# Designing a nanobody against a DUF503 protein

The target is a DUF503 domain-containing protein from Syntrophomonadaceae.

Target sequence: MYVVYGKITLFLPYCSSLKEKRKIVLSIVDRVRKRFNVSIAEVDDHELWQRCSLGFAAVTAKHAEIESIIEAVYSSMDRHINQLQILSFHYDITRPSDK

Starting nanobody, numbered sequentially along the chain: QVQLQESGGGLVQAGGSLRLSCAASGNTSNINLMGWYRQAPGKERELVASILGDKYTLYADSVKGRFTISRDNAKNTVYLQMNSLKPEDTAVYYCAANPQPSYDDDYSDEDVELYWGQGTQVTVSS

This is the structural model for those sequences.
């Protein structure tokens, strides 16, 4: 069993309200969730309309599926690429011992 | 500190090609995300292409199929191959890289900013 988890930090230079930010965040989150069983949510900067911190985590039995999950999370931003800067994308993989 | 140096810009006719390079120097061991942004006169800076590590790429719709981002990790250099150039691609192109600080509860993500190069002018004539 593998657990992949990470954090994405975005800057939204043209965003002028929390309502506008939430539209962008929900679009990204919805696109990830539709493709994979991934837990994803805003985890910090909730009061900042120009910053967004997304946390994600997924469980998979297959090491090969990890790359597909990372690709899906990374590509979920493609509809909003003219509205954001990707400040960081960090992820890690752990293998809980359950044998 | 990270320093970014762009090169490869210039004047080219529509339909032509250019290859931009961006070399990173200084404290480069924690750079994982690199990319290209552009800013045309009277317009806002926009992300053109981004690469995570050396394999996950992301492109603006306006450049898909025409531009290719790649990275040489041995040289800490990112490239943008620009083919089938259009007058609409005229802009100053900026290289960007992220600092990757250690996770720590004492550090806020609101302090994270991209490192930027000085920019290189790309002009596409009709």
């Amino acid at each position: 069993m593998y657990v992949v988890y990470g954090k994405i930090t975005l800057f939204l230079p043209y965003c002028s309200s929390l309502k506008e930010k939430r539209k962008i965040v929900l679009s990204i989150v919805d696109r990830v969730r539709k493709r994979f069983n991934v837990s994803i949510a805003e985890v910090d900067d909730h009061e900042l309309w120009q910053r967004c911190s997304l946390g994600f985590a997924a469980v998979t039995a297959k090491h090969a599926e990890i790359e597909s999950i990372i690709e899906a999370v990374y590509s979920s931003m493609d509809r909003h690429i003219n509205q954001l800067q990707i400040l960081s994308f960090h992820y890690d993989i752990t293998r809980p011992s359950d044998k | 500190q990270v320093q970014l140096q762009e090169s490869g810009g210039g004047l080219v006719q529509a339909g032509g090609s250019l290859r931009l390079s961006c070399a990173a120097s200084g404290n480069t061991s924690n750079i994982n995300l690199m990319g290209w942004y552009r800013q045309a006169p009277g317009k806002e800076r926009e992300l053109v292409a981004s690469i995570l590590g050396d394999k996950y790429t992301l492109y603006a719709d306006s450049v898909k199929g025409r531009f290719t981002i790649s990275r040489d990790n041995a040289k800490n250099t990112v490239y943008l191959q620009m083919n089938s150039l259009k007058p609409e691609d005229t802009a100053v192109y900026y290289c960007a890289a992220n600092p990757q600080p250690s996770y720590d509860d004492d550090y806020s993500d609101e302090d994270v900013e991209l490192y930027w190069g000085q920019g290189t002018q790309v002009t596409v004539s009709s």

All structures here are computed, and each change's effect is inferred from how a prediction rates the interface, not from measurement.

## CDR2 and the base of CDR3

Step 1. The starting design is the first reference, the design against which a change is judged. Its CDR2 residue T57 only grazes target Y74. What does T57M do?

Result: Predicted binding is essentially unchanged, and the reference stays. Methionine also just brushes Y74, so its extra length appears to find nothing to hold.

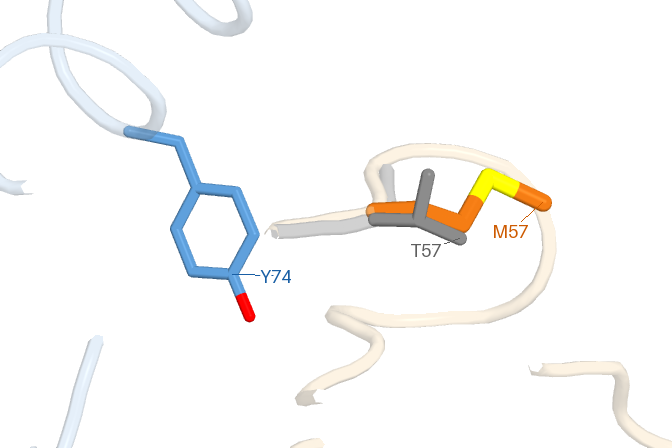
Binder change T57M beside target Y74, with the old side chain gray, the new one orange and target residues blue. Only one of the repeated predictions is pictured each time, with dashes for its possible hydrogen bonds; the text goes by what most predictions agree on, which may be fewer bonds.

Step 2. In the binder's CDR3, N98 packs against target L87 and hydrogen-bonds to its backbone. How does N98E fare?

Result: The predicted loss is large, and no reliable bound arrangement emerges. Glutamate is longer, charged and unable to donate a side-chain hydrogen bond, which probably makes it a poor partner for this strand.

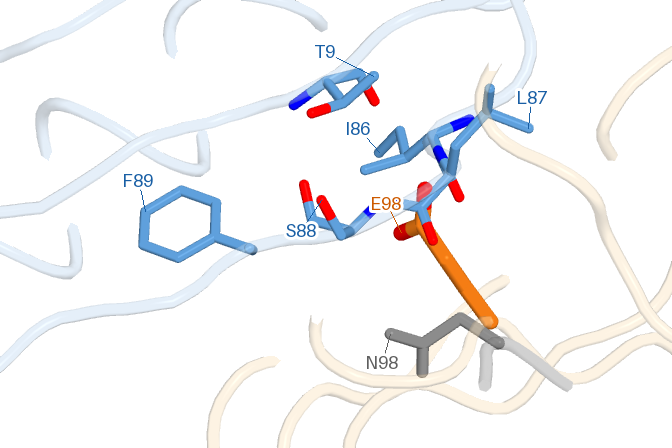
N98E laid onto the reference pose, near target T9, L87, S88 and F89.

Step 3. Binder S50, in CDR2, hydrogen-bonds to target Y74 through both backbone and side chain. What follows from S50A?

Result: The change is predicted to impair binding. Alanine makes neither bond and scarcely reaches Y74. Binder L52 and N98 pick up packing on target Y91 and S88, respectively, but this apparently cannot replace the weakened hold on Y74.

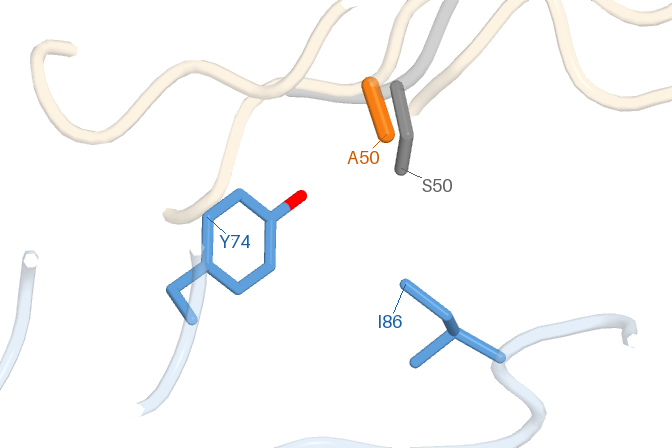
S50A with target Y74 and I86.

Step 4. Binder T57 and Y59 lightly brush target Y74 and I81, respectively. What happens with T57V and Y59L together?

Result: There is no clear predicted gain or loss, and the pair is not kept. Both new side chains remain as marginal as the old ones, suggesting that these positions contribute little directly.

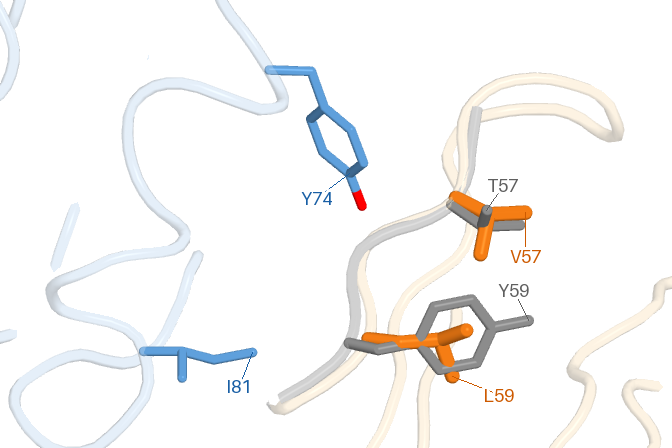
T57V and Y59L with target Y74 and I81.

Step 5. Binder Y56 lies against I70, E71 and Y74 on the target's helix, while T57 grazes Y74. What do Y56L and T57M do in combination?

Result: The pair is predicted to improve binding, and this design becomes the reference. L56 covers the same helix residues, and M57 stays peripheral. Elsewhere, binder N98 adds packing on target S88 and a hydrogen bond to H90, while binder R45 loses its backbone bond to target Y14.

Since T57M alone was neutral, Y56L is the likelier cause, though it is not tested by itself. A compact aliphatic side chain may sit more comfortably on this helix than a ring.

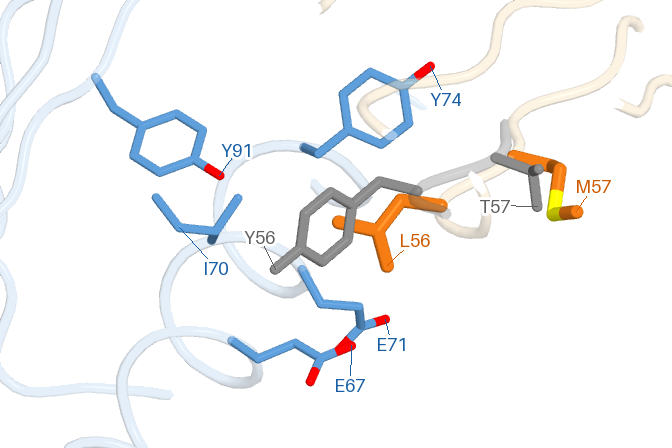
Y56L and T57M with target E67, I70, E71, Y74 and Y91.

## CDR3 and the target's strands

Step 6. Binder L114 rests on the hydrophobic target residues I86 and L87. What is the effect of L114P?

Result: A predicted loss, so the reference stands. Proline touches L87 but not I86. Binder N98 stops packing on target L87 and S88, and binder L33 shifts from S88 to Y74. A salt bridge forms between binder D111 and target R51, yet proline's short reach and rigid backbone probably disturb the loop's fit along the strand.

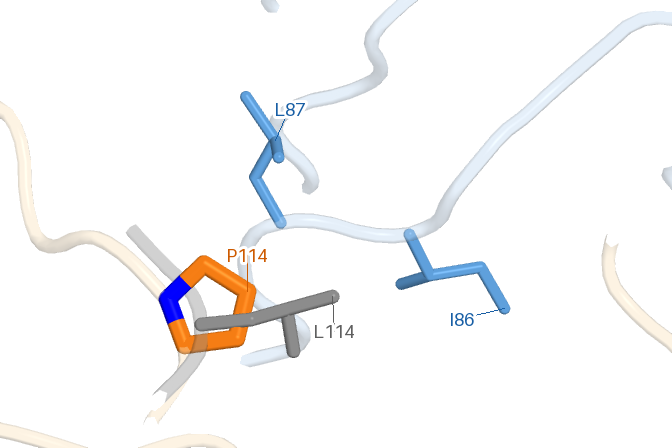
L114P with target I86 and L87.

Step 7. Binder N98 now packs on target L87 and S88 and hydrogen-bonds to H90 and the L87 backbone. How does N98T compare?

Result: Threonine is predicted to impair binding and is set aside. It keeps the backbone bond and the S88 contact, but gives up the H90 bond and the packing on L87. Asparagine's amide seems to have the reach and bonding pattern to link both parts of this strand.

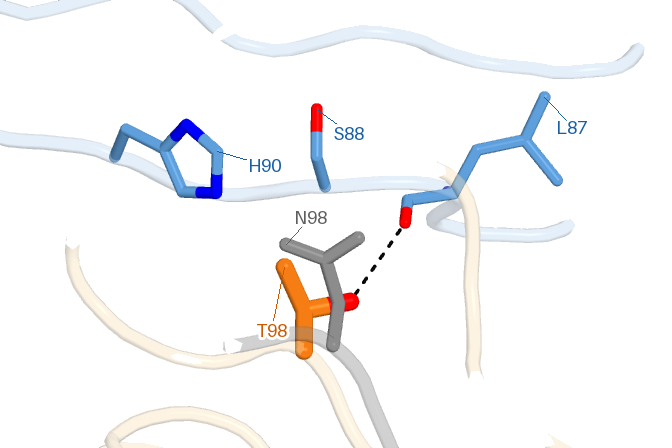
N98T with target L87, S88 and H90.

Step 8. Binder V112 packs against target T9. What comes of V112D?

Result: This is a predicted gain, and D112 joins the reference. Aspartate retains the T9 contact, forms a salt bridge with target K7 and hydrogen-bonds to S88, while its backbone bonds to target R51. A small acid likely suits this polar, positively charged patch because it can pair with groups that valine's side chain cannot.

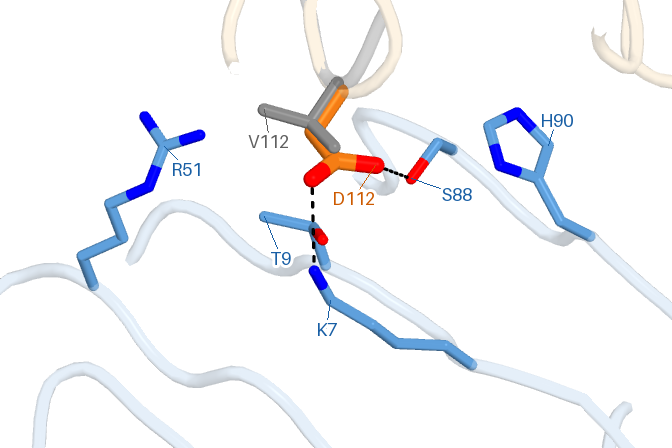
V112D among target K7, T9, R51, S88 and H90.

Step 9. Binder Q100 lies against target H90 and hydrogen-bonds to the backbone of Y91. What does Q100F bring?

Result: It is predicted to impair binding severely, leaving no dependable pose. Phenylalanine's side chain cannot hydrogen-bond to the strand's backbone, and its rigid ring may be hard to accommodate there.

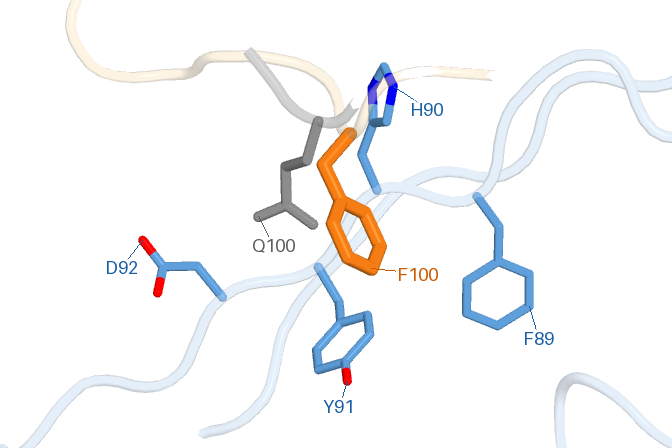
Q100F laid onto the reference pose, near target F89, H90, Y91 and D92.

Step 10. Binder Y103 touched target H90 in the starting design but has no consistent target contact in the reference. Does Y103S matter?

Result: The change is predicted to improve binding and is carried forward. Serine makes no consistent contact either. In the framework, however, binder D61 now packs on target N82 and hydrogen-bonds to it through backbone and side chain. The local contacts do not explain the gain, which may come indirectly from how CDR3 settles.

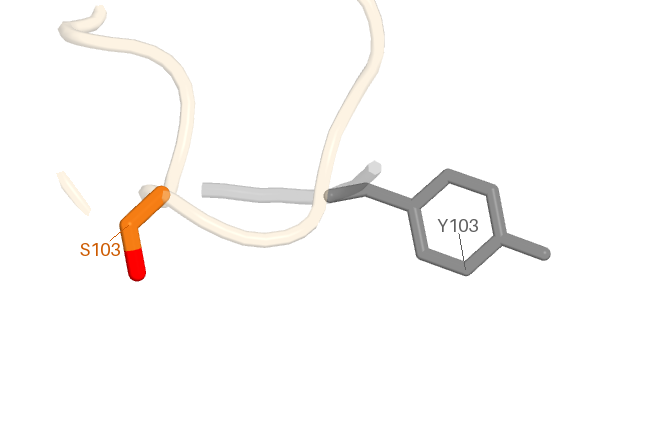
Y103S with the old binder laid onto the new pose and no target residue near enough to draw.

## Around target Y74, L87 and H90

Step 11. Binder S50 hydrogen-bonds to target Y74, and the backbone of binder P99 bonds to target H90. What do S50I and P99V do together?

Result: Predicted binding holds about level, and the reference is retained. I50 lacks the side-chain bond but keeps the backbone bond to Y74 and adds packing on target I86. V99 only skims H90. Another backbone bond to Y74 passes from binder I51 to L56. New packing may offset the lost bonds, but the two changes cannot be judged separately.

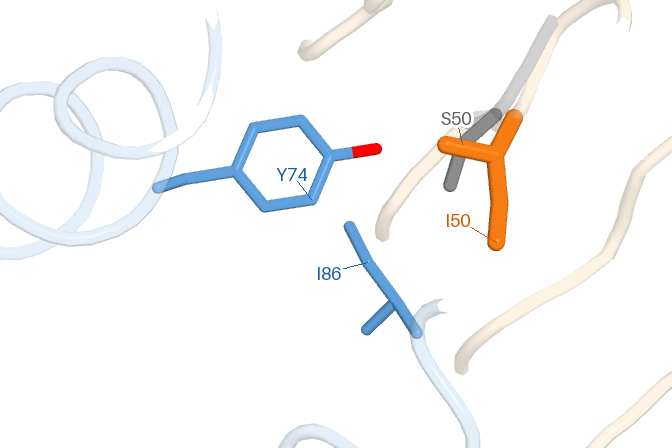
S50I with target Y74 and I86.

Step 12. In the present reference, binder L114 packs on target L87. How does L114P fare in this setting?

Result: Here the predicted loss is large, with no trustworthy placement of the binder. Proline has now done poorly in two backgrounds, which suggests that the position needs leucine's reach, its backbone freedom, or both.

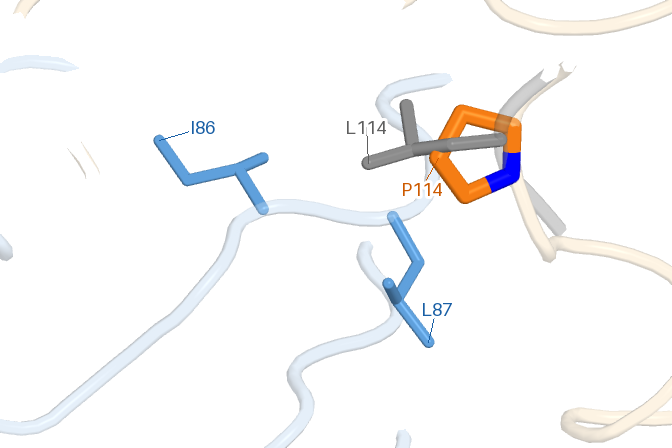
L114P laid onto the reference pose, near target I86 and L87.

Step 13. Binder L52, in CDR2, sits against the aromatic target residues Y74 and F89. What happens with L52Y?

Result: Tyrosine is predicted to impair binding sharply, even though it keeps those contacts and reaches target Y91. In the framework, binder D61 loses its hydrogen bonds to target N82, R45 moves its backbone bond from target Q85 to Y14, and W116 gains packing on Q85. The larger ring may nudge the whole binder out of position, so a wider contact patch need not mean a better fit.

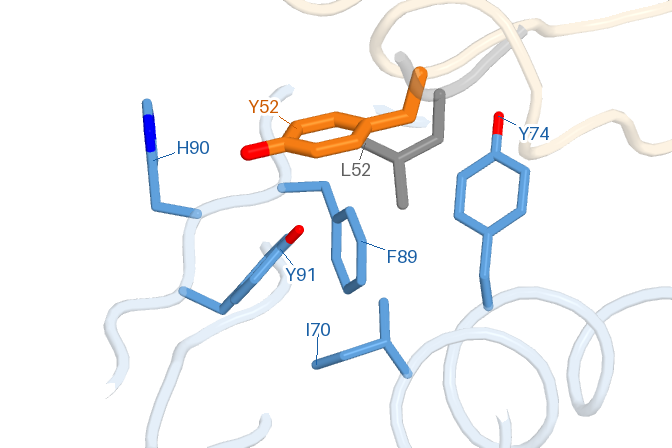
L52Y with target I70, Y74, F89, H90 and Y91.

Step 14. Binder D111, in CDR3, makes only glancing contact with target S88 and H90. What does reversing its charge with D111K do?

Result: The reversal brings a predicted loss and is dropped. Lysine makes the same faint contacts, so these do not account for the difference. Positive charge may be unwelcome next to the binder residue that pairs with target K7.

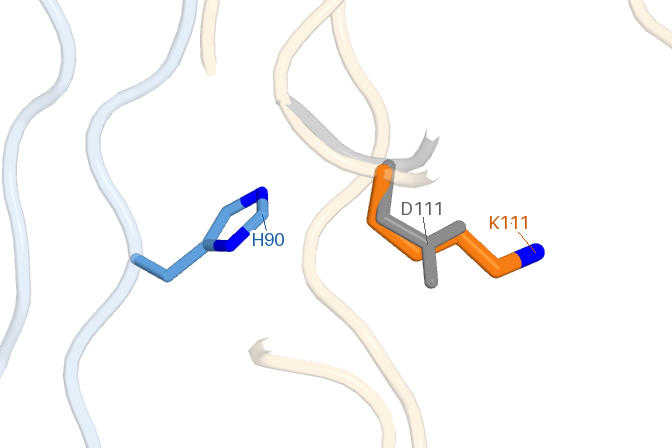
D111K beside target H90.

Step 15. Binder S50 still has its backbone and side-chain bonds to target Y74. What is the outcome of S50W?

Result: A large predicted loss follows, and the complex has no credible pose. Isoleucine was tolerated here alongside P99V, so the indole ring is probably too bulky for the space between target Y74 and I86.

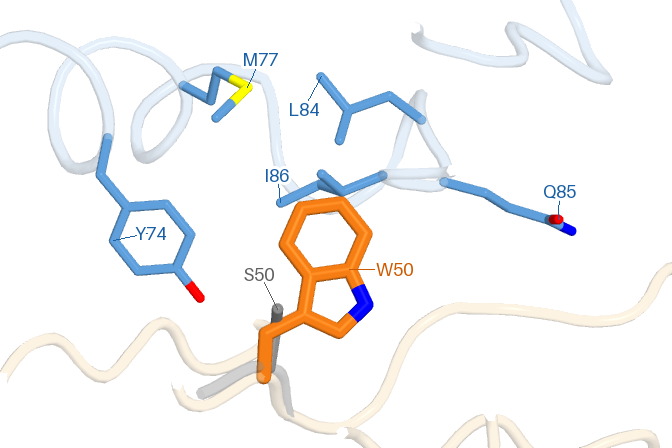
S50W laid onto the reference pose, among target Y74, M77, L84, Q85 and I86.

Step 16. Binder D112 forms a salt bridge with target K7, packs on T9 and hydrogen-bonds to S88. How does D112P perform?

Result: Proline is predicted to impair binding greatly. It has no lasting contact with the target, and binder D61 also stops packing on target N82. Even valine reached T9, so proline probably distorts the loop as well as removing the charge.

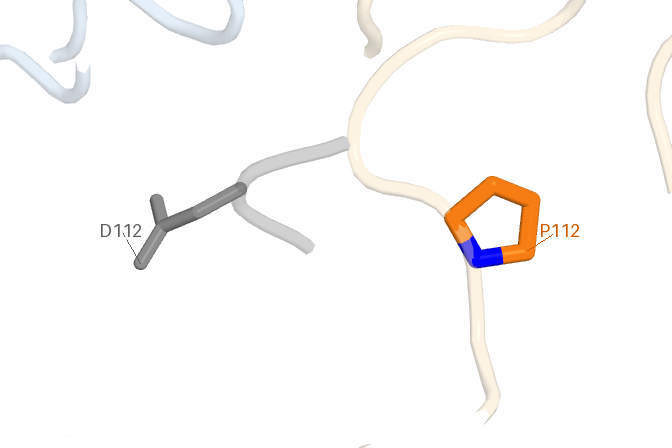
D112P with the old binder laid onto the new pose and no target residue within drawing range.

Step 17. Binder N98 bonds to target H90 and the L87 backbone and packs on L87 and S88. Binder Y107, also in CDR3, both packs on and hydrogen-bonds to H90. What do N98Q and Y107W do together?

Result: The pair gives a large predicted loss. Q98 keeps the S88 contact but trades its former bonds for one to the target F89 backbone. W107 spreads over target Y5, G6, K7, H90 and Y91 and bonds to K7 through its backbone, but no longer bonds to H90.

Binder L33 gains packing on target Y74, while binder R45 and D61 lose their hydrogen bonds to target Q85 and N82. The larger side chains may displace the binder, though neither can be blamed alone.

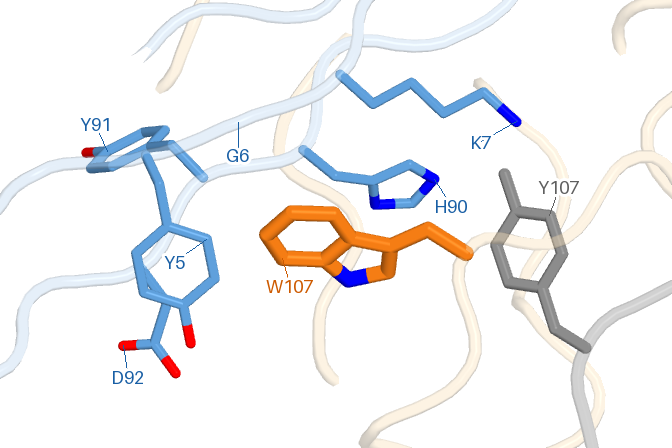
Y107W with the old binder laid onto the new pose, near target Y5, K7, H90 and Y91.

Step 18. Binder S50 remains hydrogen-bonded to target Y74. What difference does S50T make?

Result: Predicted binding hardly moves, and serine stays. Threonine preserves both the backbone and side-chain bonds, as suits another small hydroxyl residue. Binder Y37 loses its bond to the target I86 backbone and binder E44 its packing on target Y14, with no evident net cost.

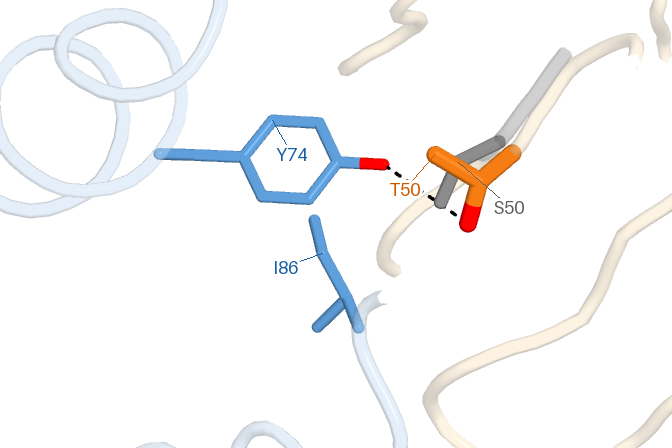
S50T with target Y74 and I86.

## The whole interface

The best design is the reference from step 10, carrying Y56L, T57M, Y103S and V112D. It shows a large predicted gain over the start, and its interface is modelled with confidence.

Final sequence: QVQLQESGGGLVQAGGSLRLSCAASGNTSNINLMGWYRQAPGKERELVASILGDKLMLYADSVKGRFTISRDNAKNTVYLQMNSLKPEDTAVYYCAANPQPSSDDDYSDEDDELYWGQGTQVTVSS

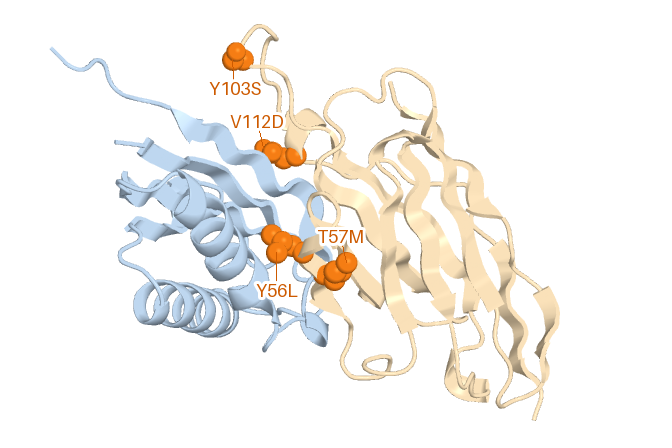
The final complex, with the target pale blue, the binder pale orange and side chains that differ from the start shown as orange spheres.

On the target's helix, the predictions favor medium-sized aliphatic contacts around Y74, supplied by binder L52, L56 and L58. Binder position 50 should stay fairly small and keep its hold on Y74: serine and threonine both serve, and isoleucine is tolerated together with P99V. Binder 57 and 59 accept the changes tried. Salt bridges from binder K55 and K64 to target E67 and D78 flank this patch, and framework L47, Y37 and D61 meet target I81, I86 and N82, though none of these binder positions is varied.

Along the target's strands, the predictions favor precise polar contacts: asparagine at binder 98 for L87 and H90, glutamine at 100 for the Y91 backbone, and aspartate at 112 for K7 and S88. They also favor leucine at binder 114 against target L87, aspartate over lysine at 111, and serine over tyrosine at 103, away from direct contact.

They disfavor aromatic bulk at binder 50, 52 and 100, alanine at 50, glutamate or threonine at 98, the N98Q and Y107W pair, and proline at 112 or 114.